# Fitting a nanobody to an anti-sigma factor antagonist

The surface this nanobody covers is a patch of helices and adjoining loops, where hydrophobic side chains lie among small polar groups and an arginine. It belongs to an anti-sigma factor antagonist from Bdellovibrionales. All structures and binding effects here are computed rather than measured, and may be mistaken.

Target: MTKNIGIKIEDNGKAKVVSIEGLLDAPMASAVHERLYDVLEGDTSTLIFNLENLEYISSAGLRVLLYSAQKMQAKKGKTALCKLPKNVQRVLDISGLNTVFTIYPDVSEAIAAMA

Starting nanobody: EVQLVESGGGLVQPGGSLRLSCAASGFTFDVLQMSWVRQAPGKGLEWVSYIIPEFNLINYADSVKGRFTISRDNSKNTLYLQMNSLRAEDTASYYCARLIDDPPALFVWGQGTLVTVSS

The predicted pose of the binder on its target:
Amino acid sequence: MTKNIGIKIEDNGKAKVVSIEGLLDAPMASAVHERLYDVLEGDTSTLIFNLENLEYISSAGLRVLLYSAQKMQAKKGKTALCKLPKNVQRVLDISGLNTVFTIYPDVSEAIAAMA
Amino acid sequence: EVQLVESGGGLVQPGGSLRLSCAASGFTFDVLQMSWVRQAPGKGLEWVSYIIPEFNLINYADSVKGRFTISRDNSKNTLYLQMNSLRAEDTASYYCARLIDDPPALFVWGQGTLVTVSS
Repeated sequence: MTKNIGIKIEDNGKAKVVSIEGLLDAPMASAVHERLYDVLEGDTSTLIFNLENLEYISSAGLRVLLYSAQKMQAKKGKTALCKLPKNVQRVLDISGLNTVFTIYPDVSEAIAAMA
Repeated sequence: EVQLVESGGGLVQPGGSLRLSCAASGFTFDVLQMSWVRQAPGKGLEWVSYIIPEFNLINYADSVKGRFTISRDNSKNTLYLQMNSLRAEDTASYYCARLIDDPPALFVWGQGTLVTVSS
């Protein structure tokens, strides 16, 4: 994995904030899954995806987000999506997946609500 | 080539029922999200229902919950929407949709099937 593939994971108190940039296609979804392994298997209780710089999301991208949310729920944690670009929001709305995810306007609001 | 073909629409009276079908080809049907979306005349797209077998998720828009049922038959690569207790506001073109893994395309859609609920 190169360090510049558009995935950044940051600690923010009790939360992990995962920023994803560019195309969340099948290769990127695999990379996200690999980078999140320890977070999902560990003690993290709150997982926040910052999608501000996401240009595109495929079915594989949505599946890795769903998988992450399901893993977090299984260990009684919480997952949110933040700062969705207009085109990503439209994909969620048309597919109905906005009913699955908790969505906040930004990371600060998500942390405040989920702390 | 991925293709979706909807059928089963028609004219029906309020309170009636229809079953829509969506025949799929060109992909493995069994784990992927499939959705029904509708567009009333002169209106935007409205999500109706999805089924996501990988995560055991089925859900419906509030406007159809309790009246519509999504299902699928993997042996026939076919998605269904059973519509009961139809109302005039259900009049729309109904589309099945699948998200694609390959950029730049986001969705594959069928041509739609028209449902008209009218006395």

Numbering runs sequentially along each chain, without an antibody scheme. Residues belong to the binder unless marked as the target's. Each step mutates the parent sequence, the best design so far, within its binding loops, CDR1 to CDR3.

## Step 1: S35->A + Y50->F + L57->I + I100->V

Would you keep this four-mutation variant or drop it?

Result: Drop it; predicted binding suffers badly. In the parent, Y50 hydrogen-bonds to target T99 and I100 pairs backbones with target S59, while S35 and L57 only graze the surface. The variant cannot be placed reliably, so contacts single out no culprit.

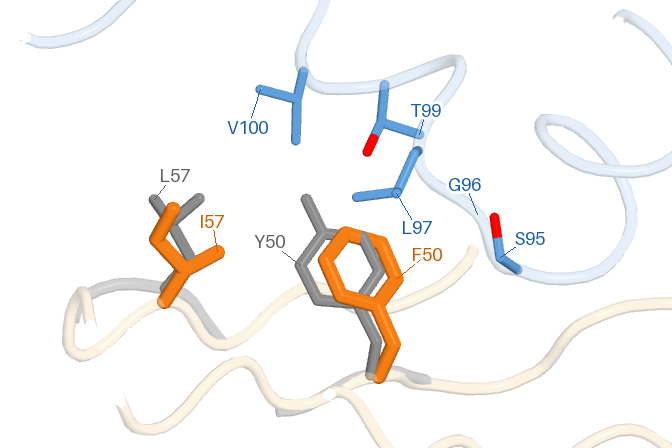
Y50->F + L57->I overlaid on the parent's pose, old side chains gray and new orange, with target G96, L97, T99 and V100 in blue. Here and below, any dashes link polar atoms that lie close in one sampled model; a bond that most other predictions lack is treated as absent in the text.

## Step 2: Y50->V + F107->L

Could Y50->V + F107->L boost binding?

Result: Yes, a boost is predicted, and both mutations carry forward. CDR2 position 50 gives up its hydrogen bond to target T99, while CDR3's L107 still meets target I94 and S95. I52 gains packing against target L66 and L97, and L32 against target R63, so smaller side chains may let neighbours settle closer.

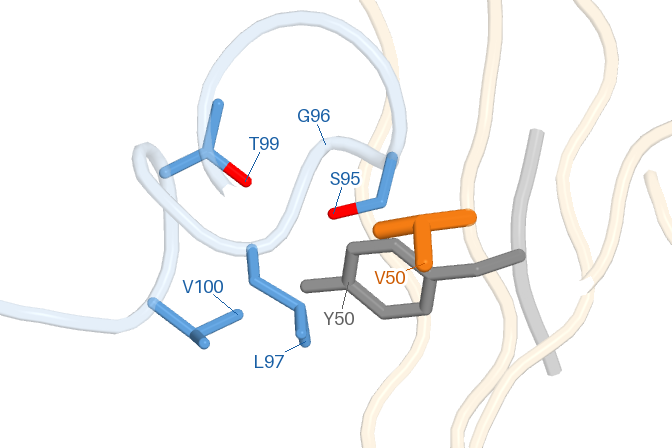
Y50->V beside target S95, G96, L97 and T99.

## Step 3: S35->R + D101->T

Is the S35->R + D101->T variant a stronger binder than the parent sequence?

Result: No, it is predicted to be far weaker, and no dependable pose emerges. Arginine may crowd the space by target S95, and threonine may disturb the hydrogen bonds D101 makes to target S59.

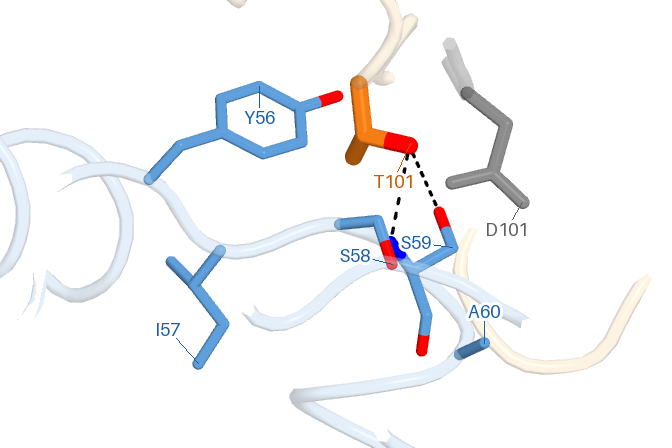
D101->T beside target S58, S59 and A60.

## Step 4: I52->N + L107->R

Is binding impaired by I52->N + L107->R?

Result: Yes, modelled binding is severely impaired. I52 normally rests against target L66, L97 and V100, and L107 against target I94 and S95. Polar or charged replacements probably suit these largely greasy patches poorly, though the variant's placement is uncertain.

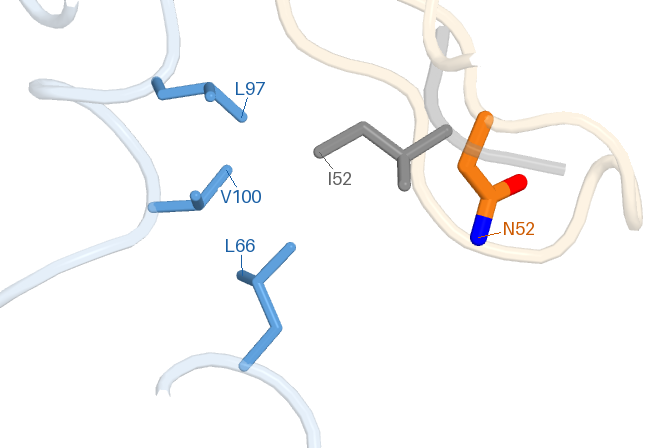
I52->N overlaid on the parent's pose, with target L66, L97 and V100.

## Step 5: V50->T + L107->A

Can you tell me whether V50->T + L107->A makes the nanobody bind more tightly or more loosely?

Result: Much more loosely, by prediction. T50 gains a hydrogen bond to the backbone of target S95, but little A107 scarcely reaches target I94. L32, Q33 and I52 also lose packing, and these losses seem to outweigh the bond.

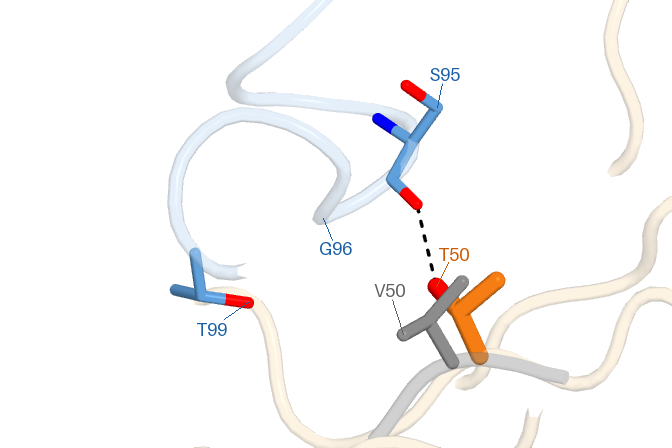
V50->T beside target S95, G96 and T99.

## Step 6: V31->T + N59->T

Quick check on V31->T + N59->T: gain, loss, or wash?

Result: A predicted loss. Position 31 still grazes target R63 and position 59 still hydrogen-bonds to target T99, which explains little. The cost may lie elsewhere, as A105 loses its hold on target I57 and S58.

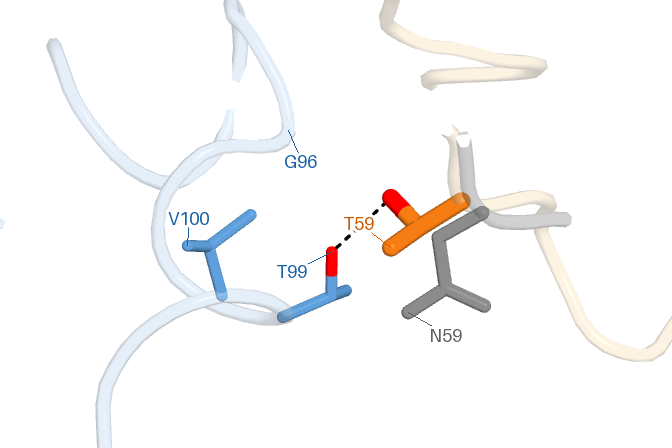
N59->T beside target G96, T99 and V100.

## Step 7: F55->W

Would you keep the F55->W variant or drop it?

Result: Drop it; computed binding suffers. Either ring at this CDR2 position lies against target L66, Y67 and Q70. Tryptophan, however, loses the packing with target R63 and the backbone hydrogen bond to target Q70, suggesting that its bulk fits awkwardly.

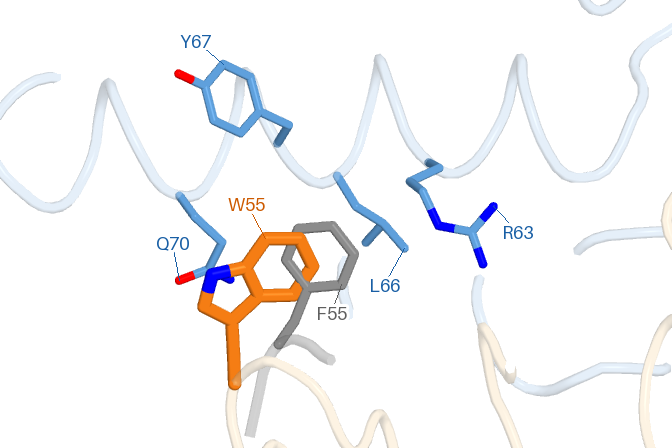
F55->W beside target R63, L66, Y67 and Q70.

## Step 8: L32->G + N59->Y

Could L32->G + N59->Y strengthen binding?

Result: No, binding is expected to fall sharply, with no trustworthy pose. Glycine removes the CDR1 side chain covering target S59, L62 and R63, while tyrosine may be too large to preserve N59's hydrogen bond to target T99.

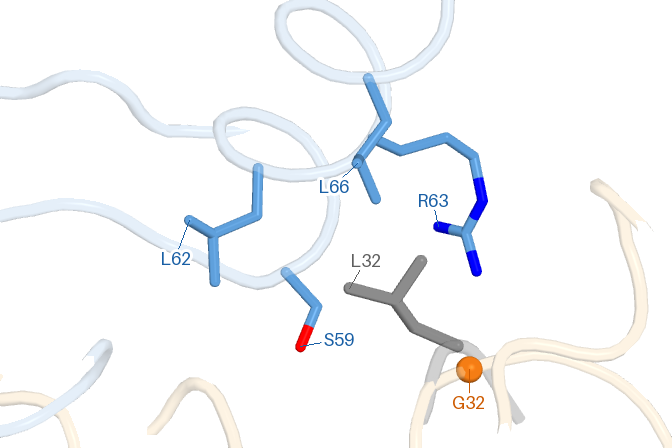
L32->G overlaid on the parent's pose, with target S59, L62, R63 and L66.

## Step 9: D30->G + L32->P + L57->P + P104->V

Is this variant a stronger binder than the parent sequence?

Result: No, far weaker in the prediction. It replaces L32 along with L57 and P104, which lean on target V100 and Y56 respectively. New prolines could distort CDR1 and CDR2, but without a reliable pose the cause stays open.

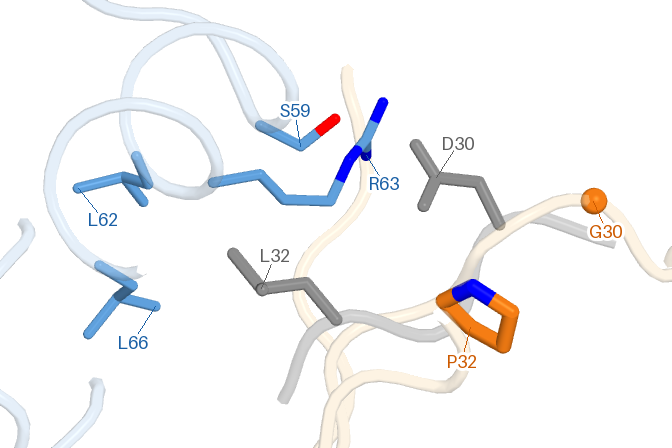
L32->P + D30->G beside target S59, L62, R63 and L66.

## Step 10: D30->S + V31->T + D101->E + A105->P

Is binding impaired by these four mutations?

Result: Yes, predicted binding is heavily impaired. Positions 30 and 31 lose their light touch on target R63, and E101 keeps a hydrogen bond to target S59 but loses the one to its backbone. Proline lacks an amide hydrogen, so P105 cannot donate a backbone bond, and the lost pairing with target I57 plausibly contributes.

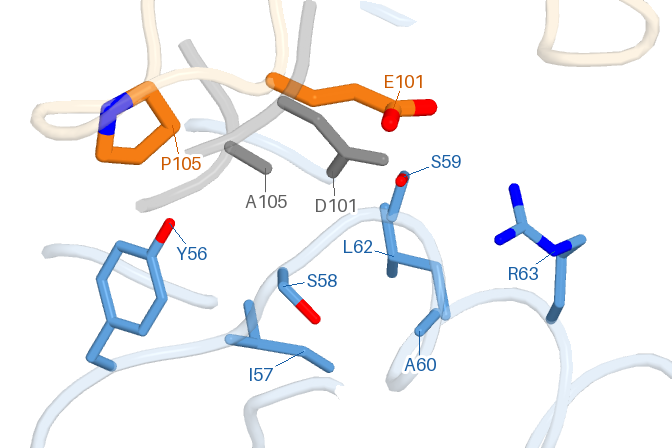
D101->E + A105->P beside target Y56, I57, S58 and S59.

## Step 11: L32->R + L57->I + L99->V + A105->Y

Would you say this variant binds more tightly or more loosely than the parent sequence?

Result: More loosely, as modelled. Y105 reaches target Y56, N87 and V91 but forfeits the backbone bond to target I57, while positions 57 and 99 make only faint contact. R32 trades packing for a positive charge near target R63, which probably repels it.

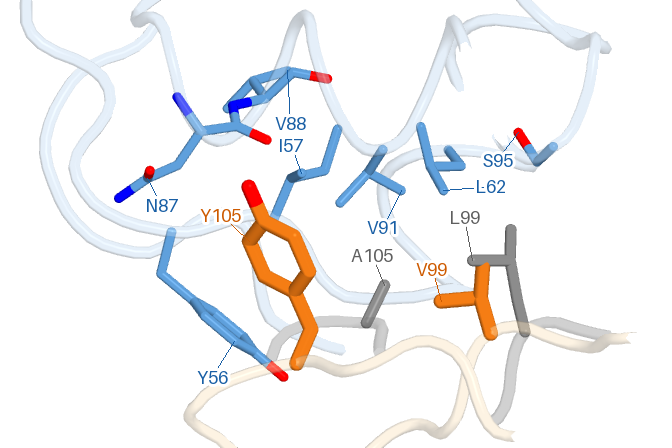
A105->Y + L99->V beside target Y56, I57, L62, N87 and V91.

## Step 12: A105->V

Your call on A105->V: gain, loss, or wash?

Result: A predicted gain, so V105 joins the parent sequence. This CDR3 residue retains its backbone bond to target I57 and its contact with target S58, and now packs against target I57 too. Valine's extra methyl groups appear to fill spare room without upsetting the pairing. S35 also settles against target S95.

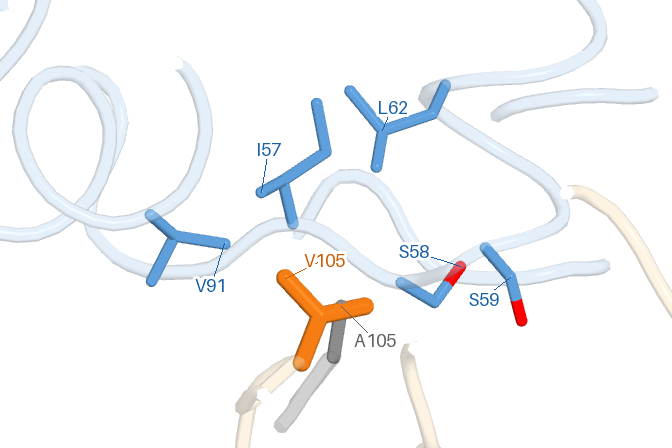
A105->V beside target I57, S58 and L62.

## Step 13: I52->F + L57->F

Would you keep the I52->F + L57->F variant or drop it?

Result: Drop it; modelled binding suffers greatly. Both CDR2 rings find contacts around target L66, but the nanobody shifts and L32 loses target L62, R63 and L66. The added bulk seems to pry CDR1 away.

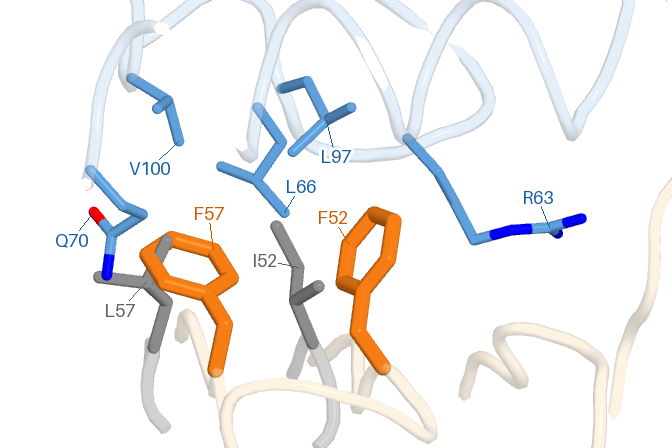
I52->F + L57->F beside target R63, L66, Q70, L97 and V100.

## Step 14: L32->S

Could L32->S boost affinity for the target?

Result: No, a steep drop is predicted, and no convincing pose remains. Leucine covers target L62, R63 and L66, which small, polar serine presumably cannot do. Because this mutation comes alone, the loss traces to position 32.

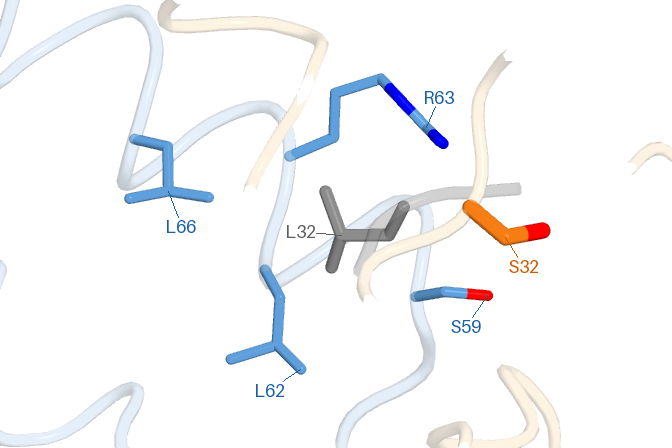
L32->S overlaid on the parent's pose, with target L62, R63 and L66.

## Step 15: D30->S + V50->F + I100->T + L106->R

Is this variant a stronger binder than the parent sequence?

Result: Yes, it is predicted to be stronger, and all four mutations carry forward. F50 lies against target G96 and V100, whereas valine only skims the surface. S30 gives up a salt bridge to target R63, and T100 and R106 merely brush the target. Elsewhere, D101 pairs backbones with target S59 and P103 meets target L23. The ring plausibly helps, but no mutation can take sole credit.

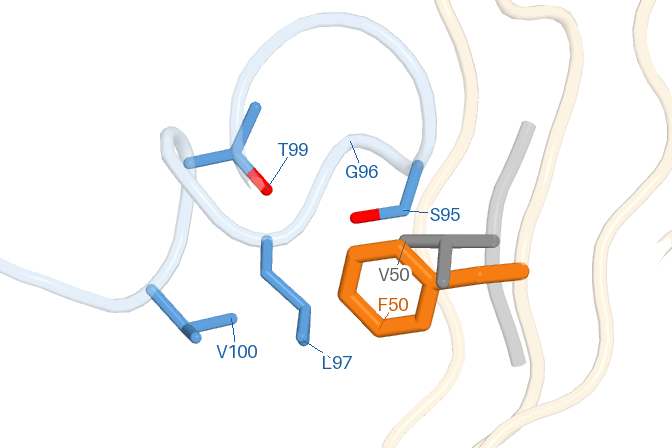
V50->F beside target G96, T99 and V100.

## Step 16: F50->Y

Is binding impaired by F50->Y?

Result: Yes, computed binding is impaired. Tyrosine keeps the ring's packing and adds a hydrogen bond to target T99. Yet Q33 loses its bond to target S95, and D101 its bonds to target S59, so accommodating the hydroxyl may cost more than it returns.

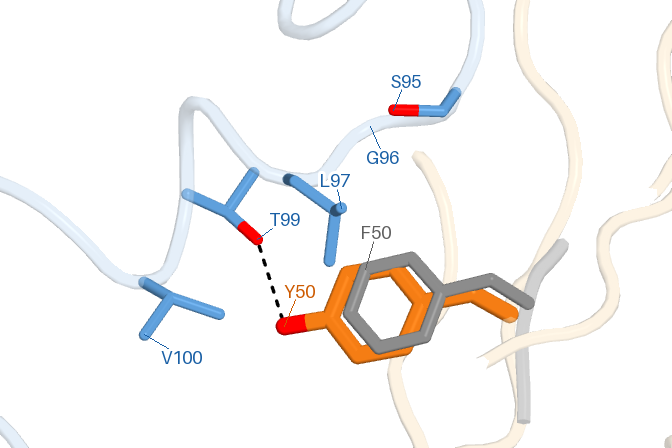
F50->Y beside target G96, T99 and V100.

## Step 17: F50->Y + V105->I

Can you tell me whether the F50->Y + V105->I variant binds more tightly or more loosely?

Result: More loosely, the prediction says. I105 keeps the backbone bond to target I57 and trades target S58 for V91. Y50 again bonds to target T99, while I52 loses target L66. Since F50->Y is unfavorable alone, isoleucine's own effect is unclear.

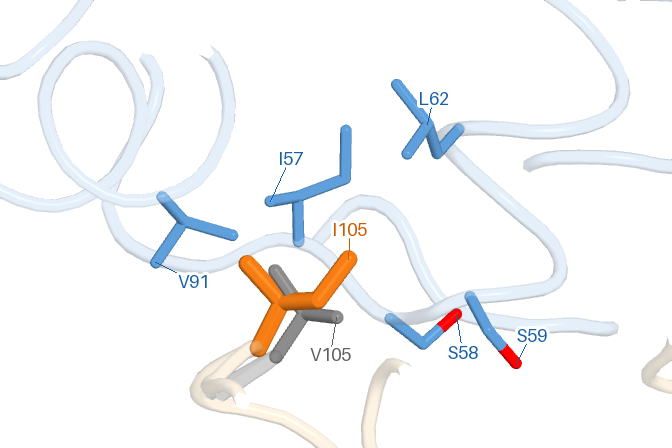
V105->I beside target I57, S58, L62 and V91.

## Step 18: F50->Y + V105->A

Quick check on F50->Y + V105->A: gain, loss, or wash?

Result: A computed loss. Alanine keeps the backbone bond but no longer packs against target I57 and L62. Y50 bonds to target T99, while I52 loses target L66 and L97. The outcome agrees with the single-mutation comparisons at both positions.

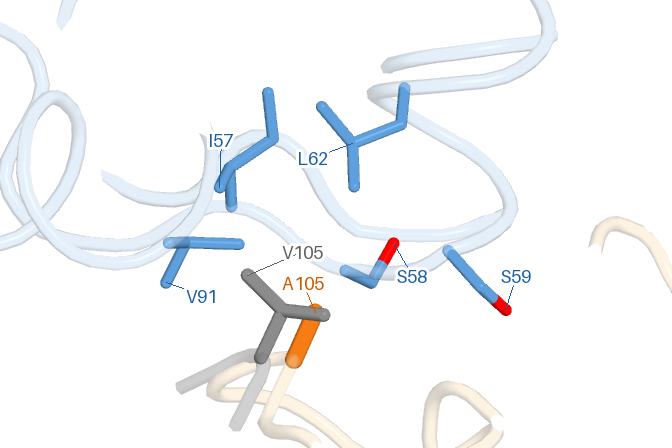
V105->A beside target I57, S58 and L62.

## Step 19: L32->V

Would you keep the L32->V variant or drop it?

Result: Drop it; predicted binding suffers. Leucine spans target S59, L62, R63 and L66, whereas valine makes no lasting contact. Both are hydrophobic, so reach seems to matter too.

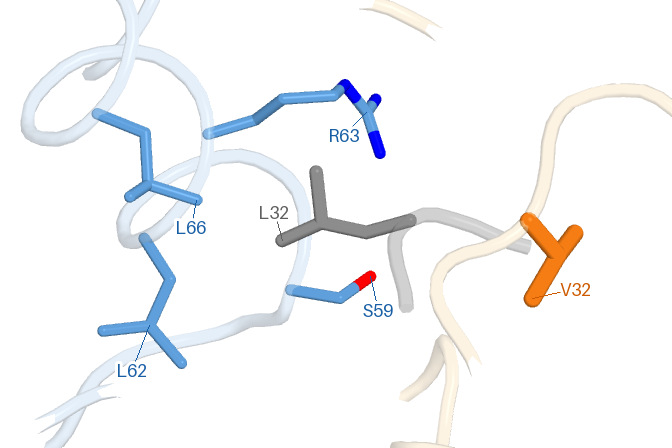
L32->V beside target S59, L62, R63 and L66.

## What this target wants from a binder

The best design comes from step 15 and is predicted to bind far better than the start. Overall it carries D30->S + Y50->F + I100->T + A105->V + L106->R + F107->L.

Final nanobody: EVQLVESGGGLVQPGGSLRLSCAASGFTFSVLQMSWVRQAPGKGLEWVSFIIPEFNLINYADSVKGRFTISRDNSKNTLYLQMNSLRAEDTASYYCARLTDDPPVRLVWGQGTLVTVSS

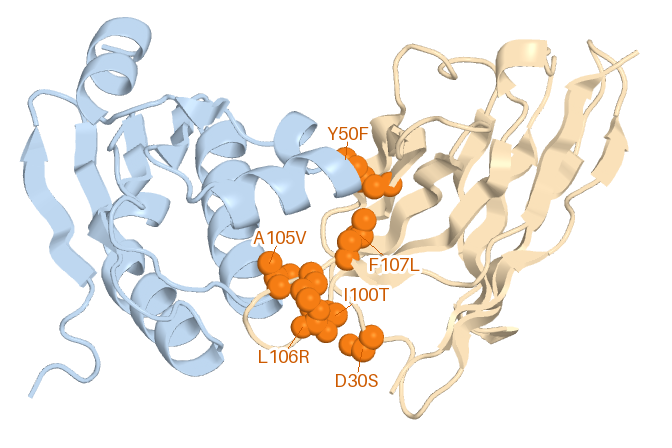
The final complex, target pale blue and binder pale orange, with side chains that differ from the start as orange spheres.

The predictions favor closely sized hydrophobic side chains over the target's helices. Leucine at 32 reaches target L62, R63 and L66, and phenylalanine is preferred to tyrosine at 50 and to tryptophan at 55. I52 covers target L66 and L97, and L107 covers target I94, though the evidence for these two comes from combined mutations.

Along the target's loop, the predictions favor valine at 105, which combines compact packing with a backbone bond to target I57. Polar contacts complete the interface: D101 with target S59, Q33 and framework W47 with the backbone of target S95, N59 with target T99, and E54's salt bridge with target R63.

They argue against shortening L32 and, less directly, against positive charge beside target R63, polar residues at 52 and 107, paired rings at 52 and 57, and new prolines at contact positions. An added hydrogen bond or larger side chain is worth judging by what the rest of the interface gives up for it.